# Designing a minibinder against LpoB

The target is penicillin-binding protein activator LpoB from Gammaproteobacteria, or possibly one domain of it.

Target sequence: MLLTTVSLLTYGHQKNKFFSNLPTNELVQMPPKFKYINWEASLSPLVNNMMLVDGIRKNSLLLVNTIKNNTNGSLKSGQATTMLRSLIAAANSEKFTLIRVDTIKSARINLGLSYEDSLESRSKAIALARYLKAQYVLYSTANGDIKKPELDMQLMLVNTGEIVWDGKGIIIYSK

Starting binder, 73 residues: MFKFNKSLSDEEQDAQARAEIEELKSKGIMSDKEYEFFDKLVKKYESGKMPDEELEWYLNQFLKQKEAEALAQ

Modelled complex:
Amino acid sequence: MLLTTVSLLTYGHQKNKFFSNLPTNELVQMPPKFKYINWEASLSPLVNNMMLVDGIRKNSLLLVNTIKNNTNGSLKSGQATTMLRSLIAAANSEKFTLIRVDTIKSARINLGLSYEDSLESRSKAIALARYLKAQYVLYSTANGDIKKPELDMQLMLVNTGEIVWDGKGIIIYSK
Amino acid sequence: MFKFNKSLSDEEQDAQARAEIEELKSKGIMSDKEYEFFDKLVKKYESGKMPDEELEWYLNQFLKQKEAEALAQ
């Protein structure tokens, strides 16, 4: 990320005057229209379906694992996971008790798990959940092309590794 | 060319963006006024109100302009 980024831009012939009137934010050319992921719209149907699962004991301890970015682009997995946690909390106050984010971070440190290590596999997510004494873990991935990604969510019983619910959805972009 | 590493956590991506504009400022490539503009963009990015591609676009337009200006001198 160092100074070498300047030397990689070897173009003078276009006479690009993008920043002609700083600091007023007056741009020479208009930026393209960027699309944002609507995490609430993307996650809500999956959470609603998950919360219909029968047989979950009242206030079962749930580890919400960070959504794994398995796409060919970048996205803010932490923000996505924060929305996921909020939707679960709003959907049912008695079904799950969510393990706190700070507790999850401390557990990763204590286990010597890097950020990527805890996201790499279902087995590593279950190992983290066992350390935290969770009854369930929600393992989620965003997959495919960043222009048209898909969500895959699995609710797993920590004691057995059994998938007790799974769902697939489409990530929705807003204008 | 600036590009976010998709394997980074949110905090690390925020740090990547912040480090880029601080480096450009410290090396004199980014003026005080330009830094004020990008500081606002990075703060918007840190708050989650800007997608990665948008900040990449702004930074890369700035870098292209600076390279073109350097070659014209």

The site includes a mostly polar stretch of the target, T71 to Q79, and loops bearing the hydrophobic residues F18, F19, L22, P31, P32, F34 and Y36. The binder has three helices. All structures and binding changes described here are computed, not measured in the lab.

## 1. F37W

Binder F37, in helix 2, rests against target L22. Does F37W make the association less stable?

Prediction: No, stability is about the same. The binder shifts, and the larger ring reaches target F19 and T24 as well as L22, for no apparent benefit. The starting design stays.

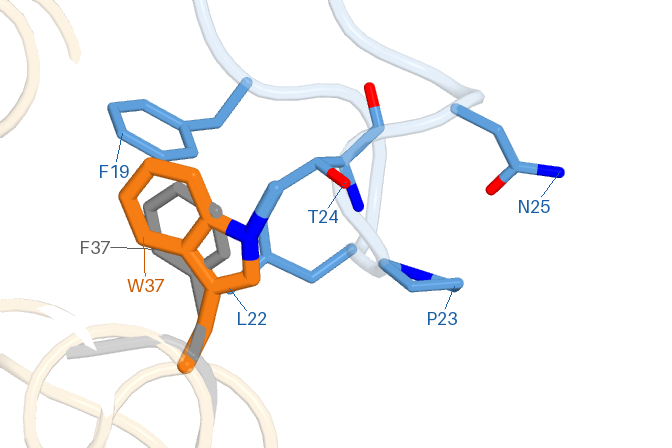
F37W near target F19, L22 and T24, with the old side chain gray, the new one orange and target residues blue. Dashes in these pictures mark polar contacts in a single prediction; only those that persist from model to model count as bonds in the text.

## 2. L63V

Binder L63, in helix 3, makes no consistent target contact. How does L63V change affinity?

Prediction: It probably raises it, and L63V is carried forward. Valine makes no consistent contact either, but the binder repositions, gaining hydrogen bonds from its Q13 to target S74, its E46 backbone to target K76, and its D52 to the backbone of target L75. Any benefit seems indirect.

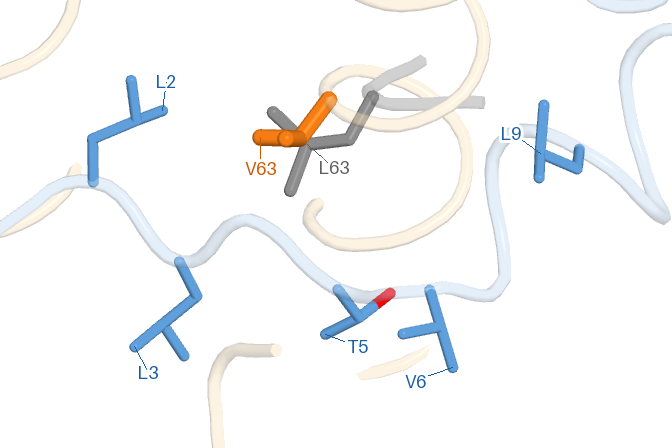
L63V with target L2, L3, V6 and L9.

## 3. K49I

Binder loop residue K49 only grazes target Y36. What binding outcome is expected for K49I?

Prediction: Likely much impaired relative to the best design so far, so lysine stays. No reliable bound arrangement emerges. So light a contact does not explain the loss, though a branched, hydrophobic residue may suit the loop poorly.

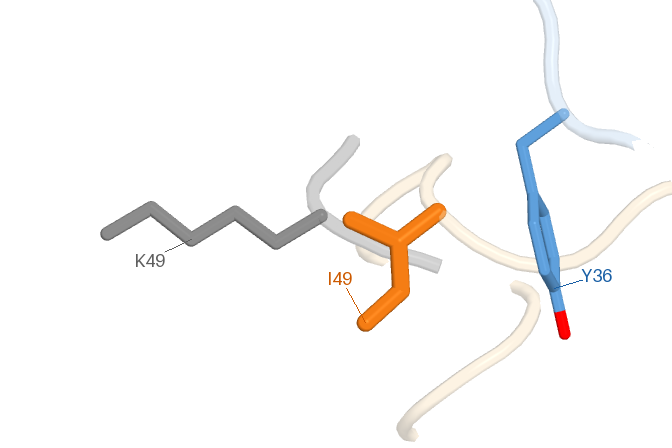
K49I beside target Y36.

## 4. E54D

Binder E54, in helix 3, lies against target F34. Is E54D better, worse or the same for binding?

Prediction: Far worse, and the mutation is dropped. The binder cannot be placed with confidence. Aspartate keeps the charge but is one methylene shorter, so reach, or glutamate's greater tendency to form helices, may matter.

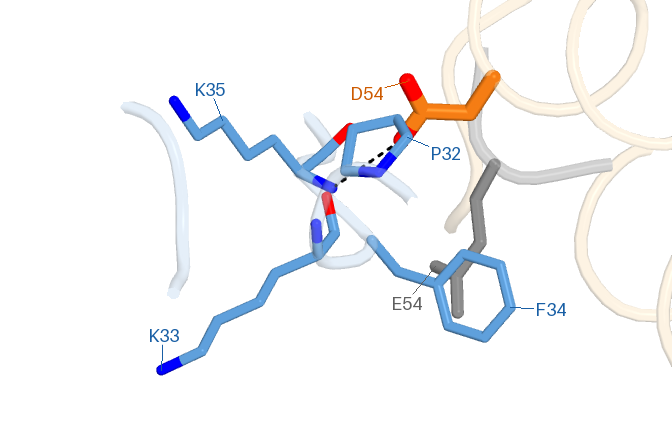
E54D with target P32, F34 and K35.

## 5. F4H and E20Y

Binder loop residue F4 brushes target S74, while E20, in the binder's first helix, has no regular target partner. Do F4H and E20Y together make the association less stable?

Prediction: Yes, it becomes less stable, and neither is kept. Histidine settles against target S74, but the binder moves: its K6 leaves target G73 and S74, and its Q13 loses the hydrogen bond to S74. These losses may explain the decline, which cannot be assigned to either mutation alone.

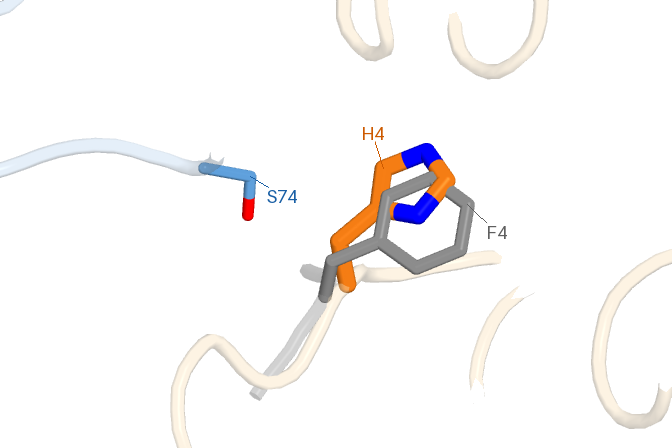
F4H beside target S74.

## 6. D10E

Binder D10, in helix 1, touches target K76 and G78 and hydrogen-bonds to the backbone of target S77, G78 and Q79. How does D10E change affinity?

Prediction: It probably lowers it sharply, so aspartate stays. No dependable complex is found. Target S77 to Q79 begin a helix, where free backbone NH groups welcome a carboxylate, and the longer glutamate probably overshoots them.

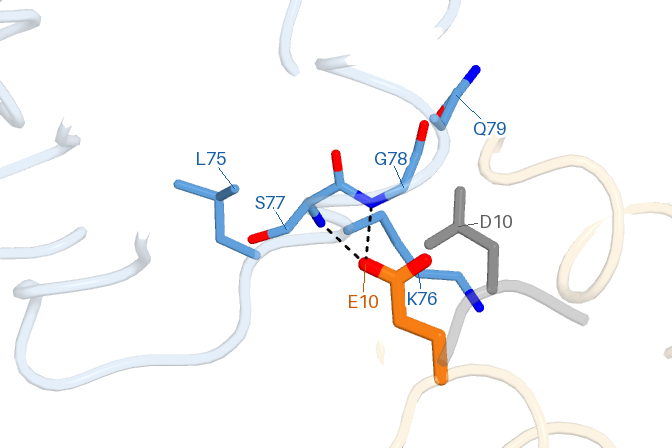
D10E with target K76, S77, G78 and Q79.

## 7. S7T and E53D

Binder loop residue S7 skims target Y115 and E116, and binder E53, in helix 3, meets target F34. What is expected of S7T with E53D?

Prediction: Binding is likely improved, and both join L63V in the best design so far. The binder shifts, with threonine against target E116 and aspartate still on F34. Threonine's extra methyl may improve the fit, but neither mutation is tested alone.

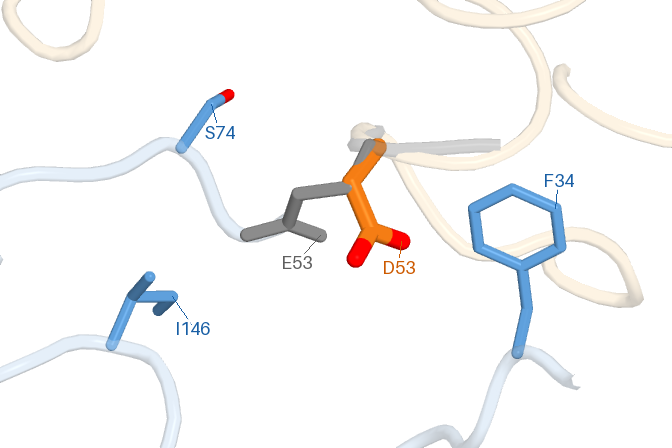
E53D with target F34, S74 and I146.

## 8. V63L

Binder V63 has no lasting target contact. Is the reversal V63L better, worse or the same for binding?

Prediction: About the same, so valine stays. Leucine also finds no partner, and the backbone hydrogen bond from binder E46 to target K76 disappears at no evident cost. Valine's earlier advantage may depend on the rest of the sequence.

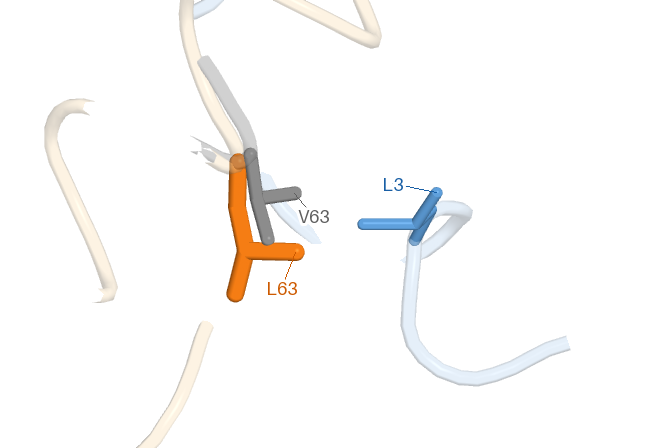
V63L near target L3, with the old binder superimposed on the new pose.

## 9. Y58F

Binder Y58, in helix 3, lightly touches target P31. Does Y58F make the association less stable?

Prediction: Yes, it becomes less stable, and tyrosine is retained. The binder shifts and phenylalanine meets target Y11. Only a hydroxyl is removed, which suggests that it helps position the ring, though no hydrogen bond to the target accounts for this.

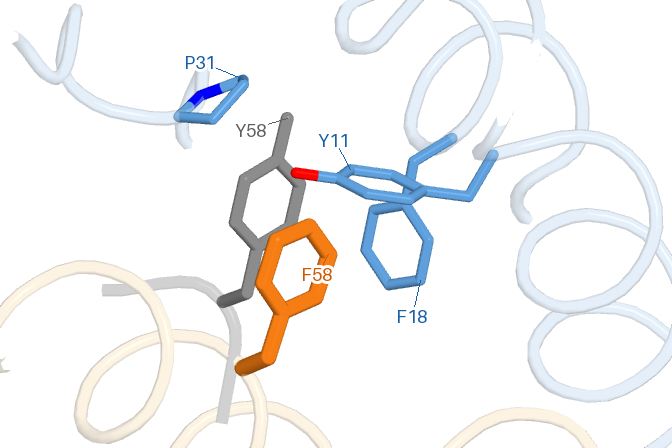
Y58F with target Y11, F18 and P31.

## 10. Y58R and F62M

Binder Y58 grazes target P31, while F62, in the same binder helix, has no consistent target contact at this stage. How do Y58R and F62M change affinity?

Prediction: They probably lower it, and both are dropped. The binder moves, and neither new side chain engages the target. Losing aromatic rings near the target's hydrophobic loops may hurt, but the two effects cannot be separated.

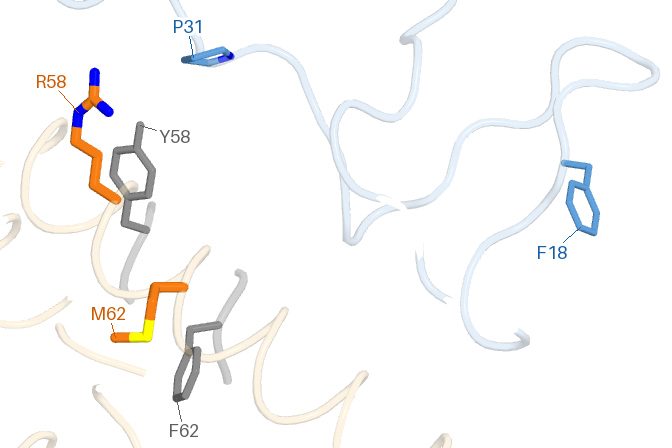
Y58R and F62M with target F18 and P31.

## 11. E54L

Binder E54 still rests on target F34. What binding outcome is expected for E54L?

Prediction: Likely severely impaired, so glutamate stays. There is no trustworthy placement of the binder. Leucine might seem a natural partner for an aromatic ring, but its failure alongside aspartate's suggests that this position needs both length and a polar tip.

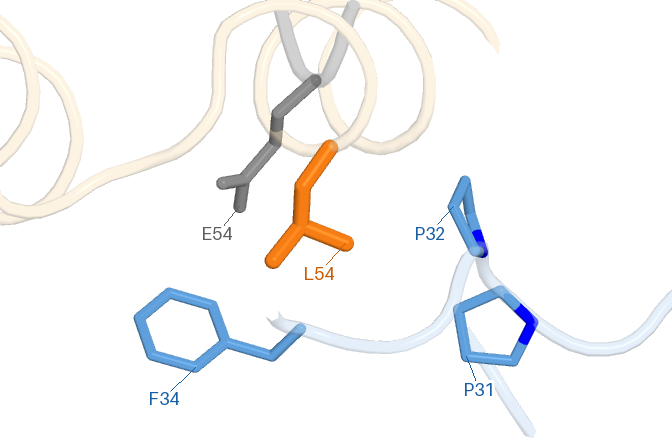
E54L with target P31, P32 and F34.

## 12. Q13K

Binder Q13, in helix 1, hydrogen-bonds to target S74. Is Q13K better, worse or the same for binding?

Prediction: Better, and Q13K is carried forward. Lysine keeps that bond and adds one to the backbone of target L75, although binder E46 loses its backbone bond to target K76. The long, amine-tipped side chain plausibly reaches the backbone carbonyl more easily.

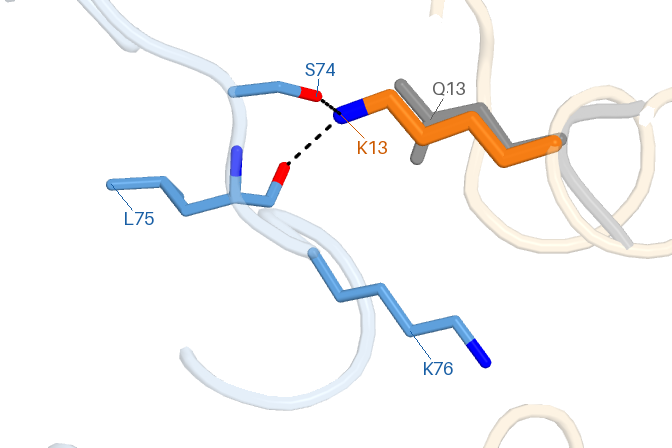
Q13K with target S74, L75 and K76, the old binder superimposed on the new pose.

## 13. Y45E

Binder Y45, in helix 2, lies against target K76 and hydrogen-bonds to it through its own backbone. Does Y45E make the association less stable?

Prediction: Yes, far less stable, so tyrosine stays. Glutamate keeps both contacts, it and binder D52 form salt bridges with K76, and binder F62 meets target F18. However, in the shifted complex binder F37 leaves target L22, and binder D52 loses its hold on target L75. The new charge pairs apparently cannot make up for those contacts and the lost ring.

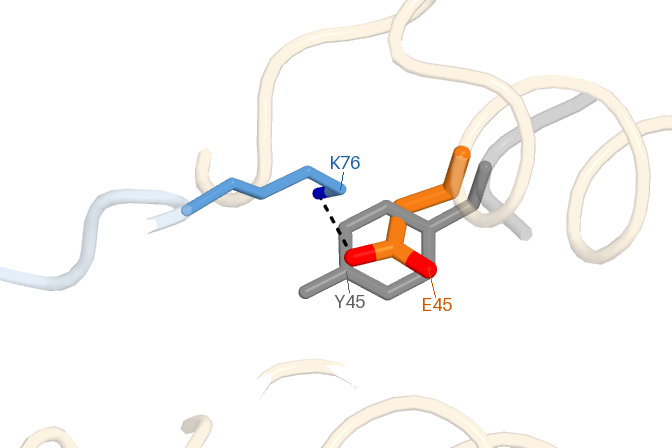
Y45E beside target K76, with the old binder superimposed on the new pose.

## 14. D52L

Binder D52, in helix 3, nestles against target S74 and L75, hydrogen-bonding to the serine and to the leucine's backbone. How does D52L change affinity?

Prediction: It probably lowers it greatly, and the mutation is dropped. The binder's placement becomes uncertain. A leucine side chain cannot form hydrogen bonds, which is the likely cause.

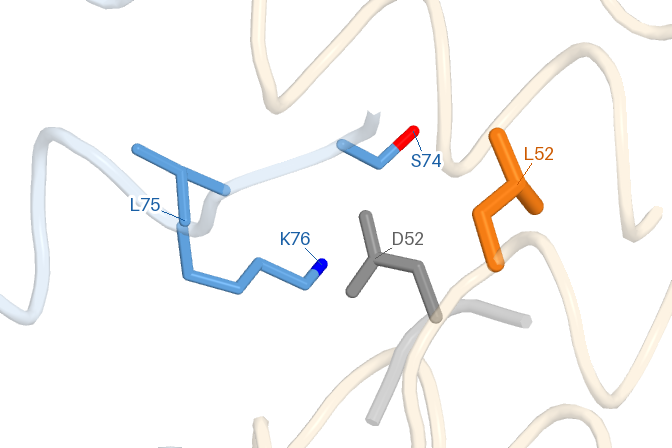
D52L with target S74, L75 and K76.

## 15. L71F

Binder L71, late in helix 3, has no regular target partner. What is expected of L71F?

Prediction: Binding is likely comparable to that of the best design so far, which stays. The binder shifts, but phenylalanine makes no lasting contact either, suggesting that this position lies outside the interface.

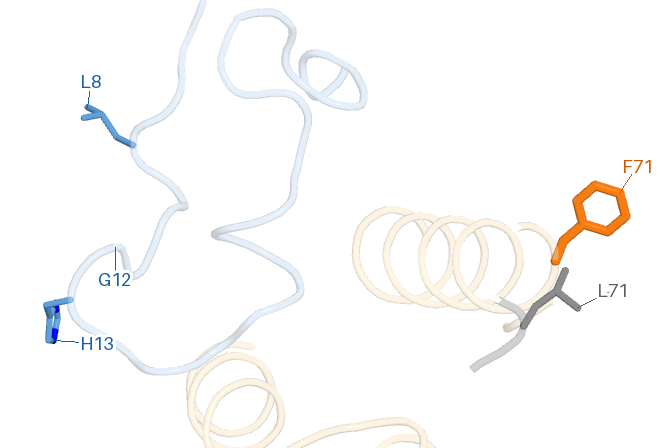
L71F with target L8, G12 and H13.

## 16. Q61F

Binder Q61, in helix 3, sits against target F18 and F19. Is Q61F better, worse or the same for binding?

Prediction: Far worse, so glutamine stays. No convincing complex emerges. A rigid ring may crowd a spot that the slimmer, flexible glutamine fits.

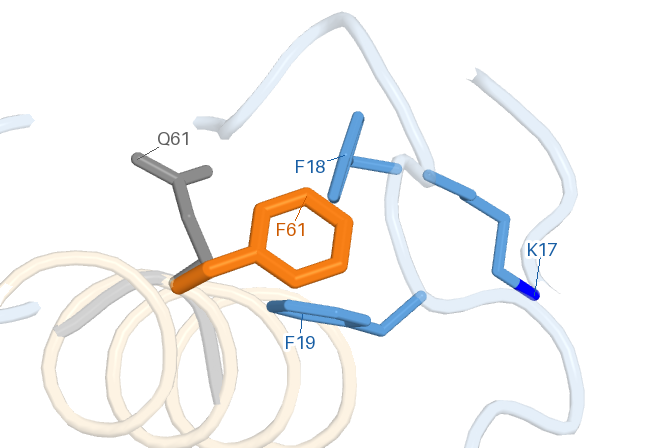
Q61F with target K17, F18 and F19, the variant superimposed on the earlier design's pose.

## The final design and what LpoB favors

The best design overall carries S7T, Q13K, E53D and L63V. It is predicted to bind far better than the starting design, with a confidently modelled interface.

Final sequence: MFKFNKTLSDEEKDAQARAEIEELKSKGIMSDKEYEFFDKLVKKYESGKMPDDELEWYLNQFVKQKEAEALAQ

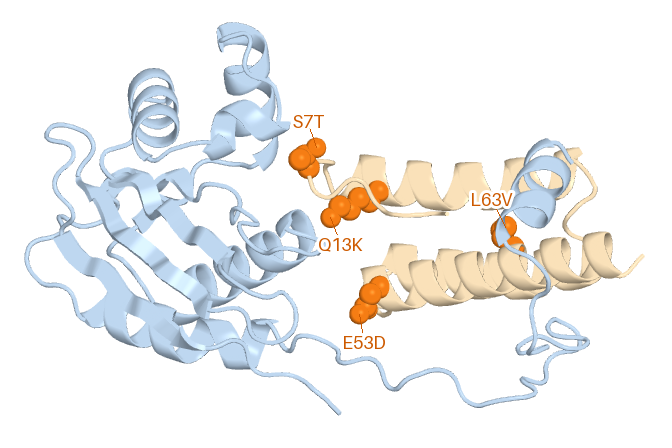
The final complex, with the target pale blue, the binder pale orange and side chains that differ from the start as orange spheres.

Along target S74 to Q79, the predictions favor precisely placed polar groups: a short aspartate at binder position 10, a hydrogen-bonding aspartate at 52 and a long lysine at 13, all reaching the target's backbone. Against target K76, they prefer tyrosine at binder position 45 to an added negative charge.

At the hydrophobic loops, binder W57, never mutated here, spans target F18, F19, P31, P32 and F34. Around it, the predictions favor glutamate at 54, which in the final complex also hydrogen-bonds to target Y36, tyrosine at 58 and glutamine at 61. Binder T7 and D53 are supported only as a pair, and the benefit of binder V63 appears to depend on context.

The predictions argue against changing the length of binder D10 or E54, and against the hydrophobic replacements tried at binder positions 49, 52, 54 and 61, even where the neighboring target residue is aromatic.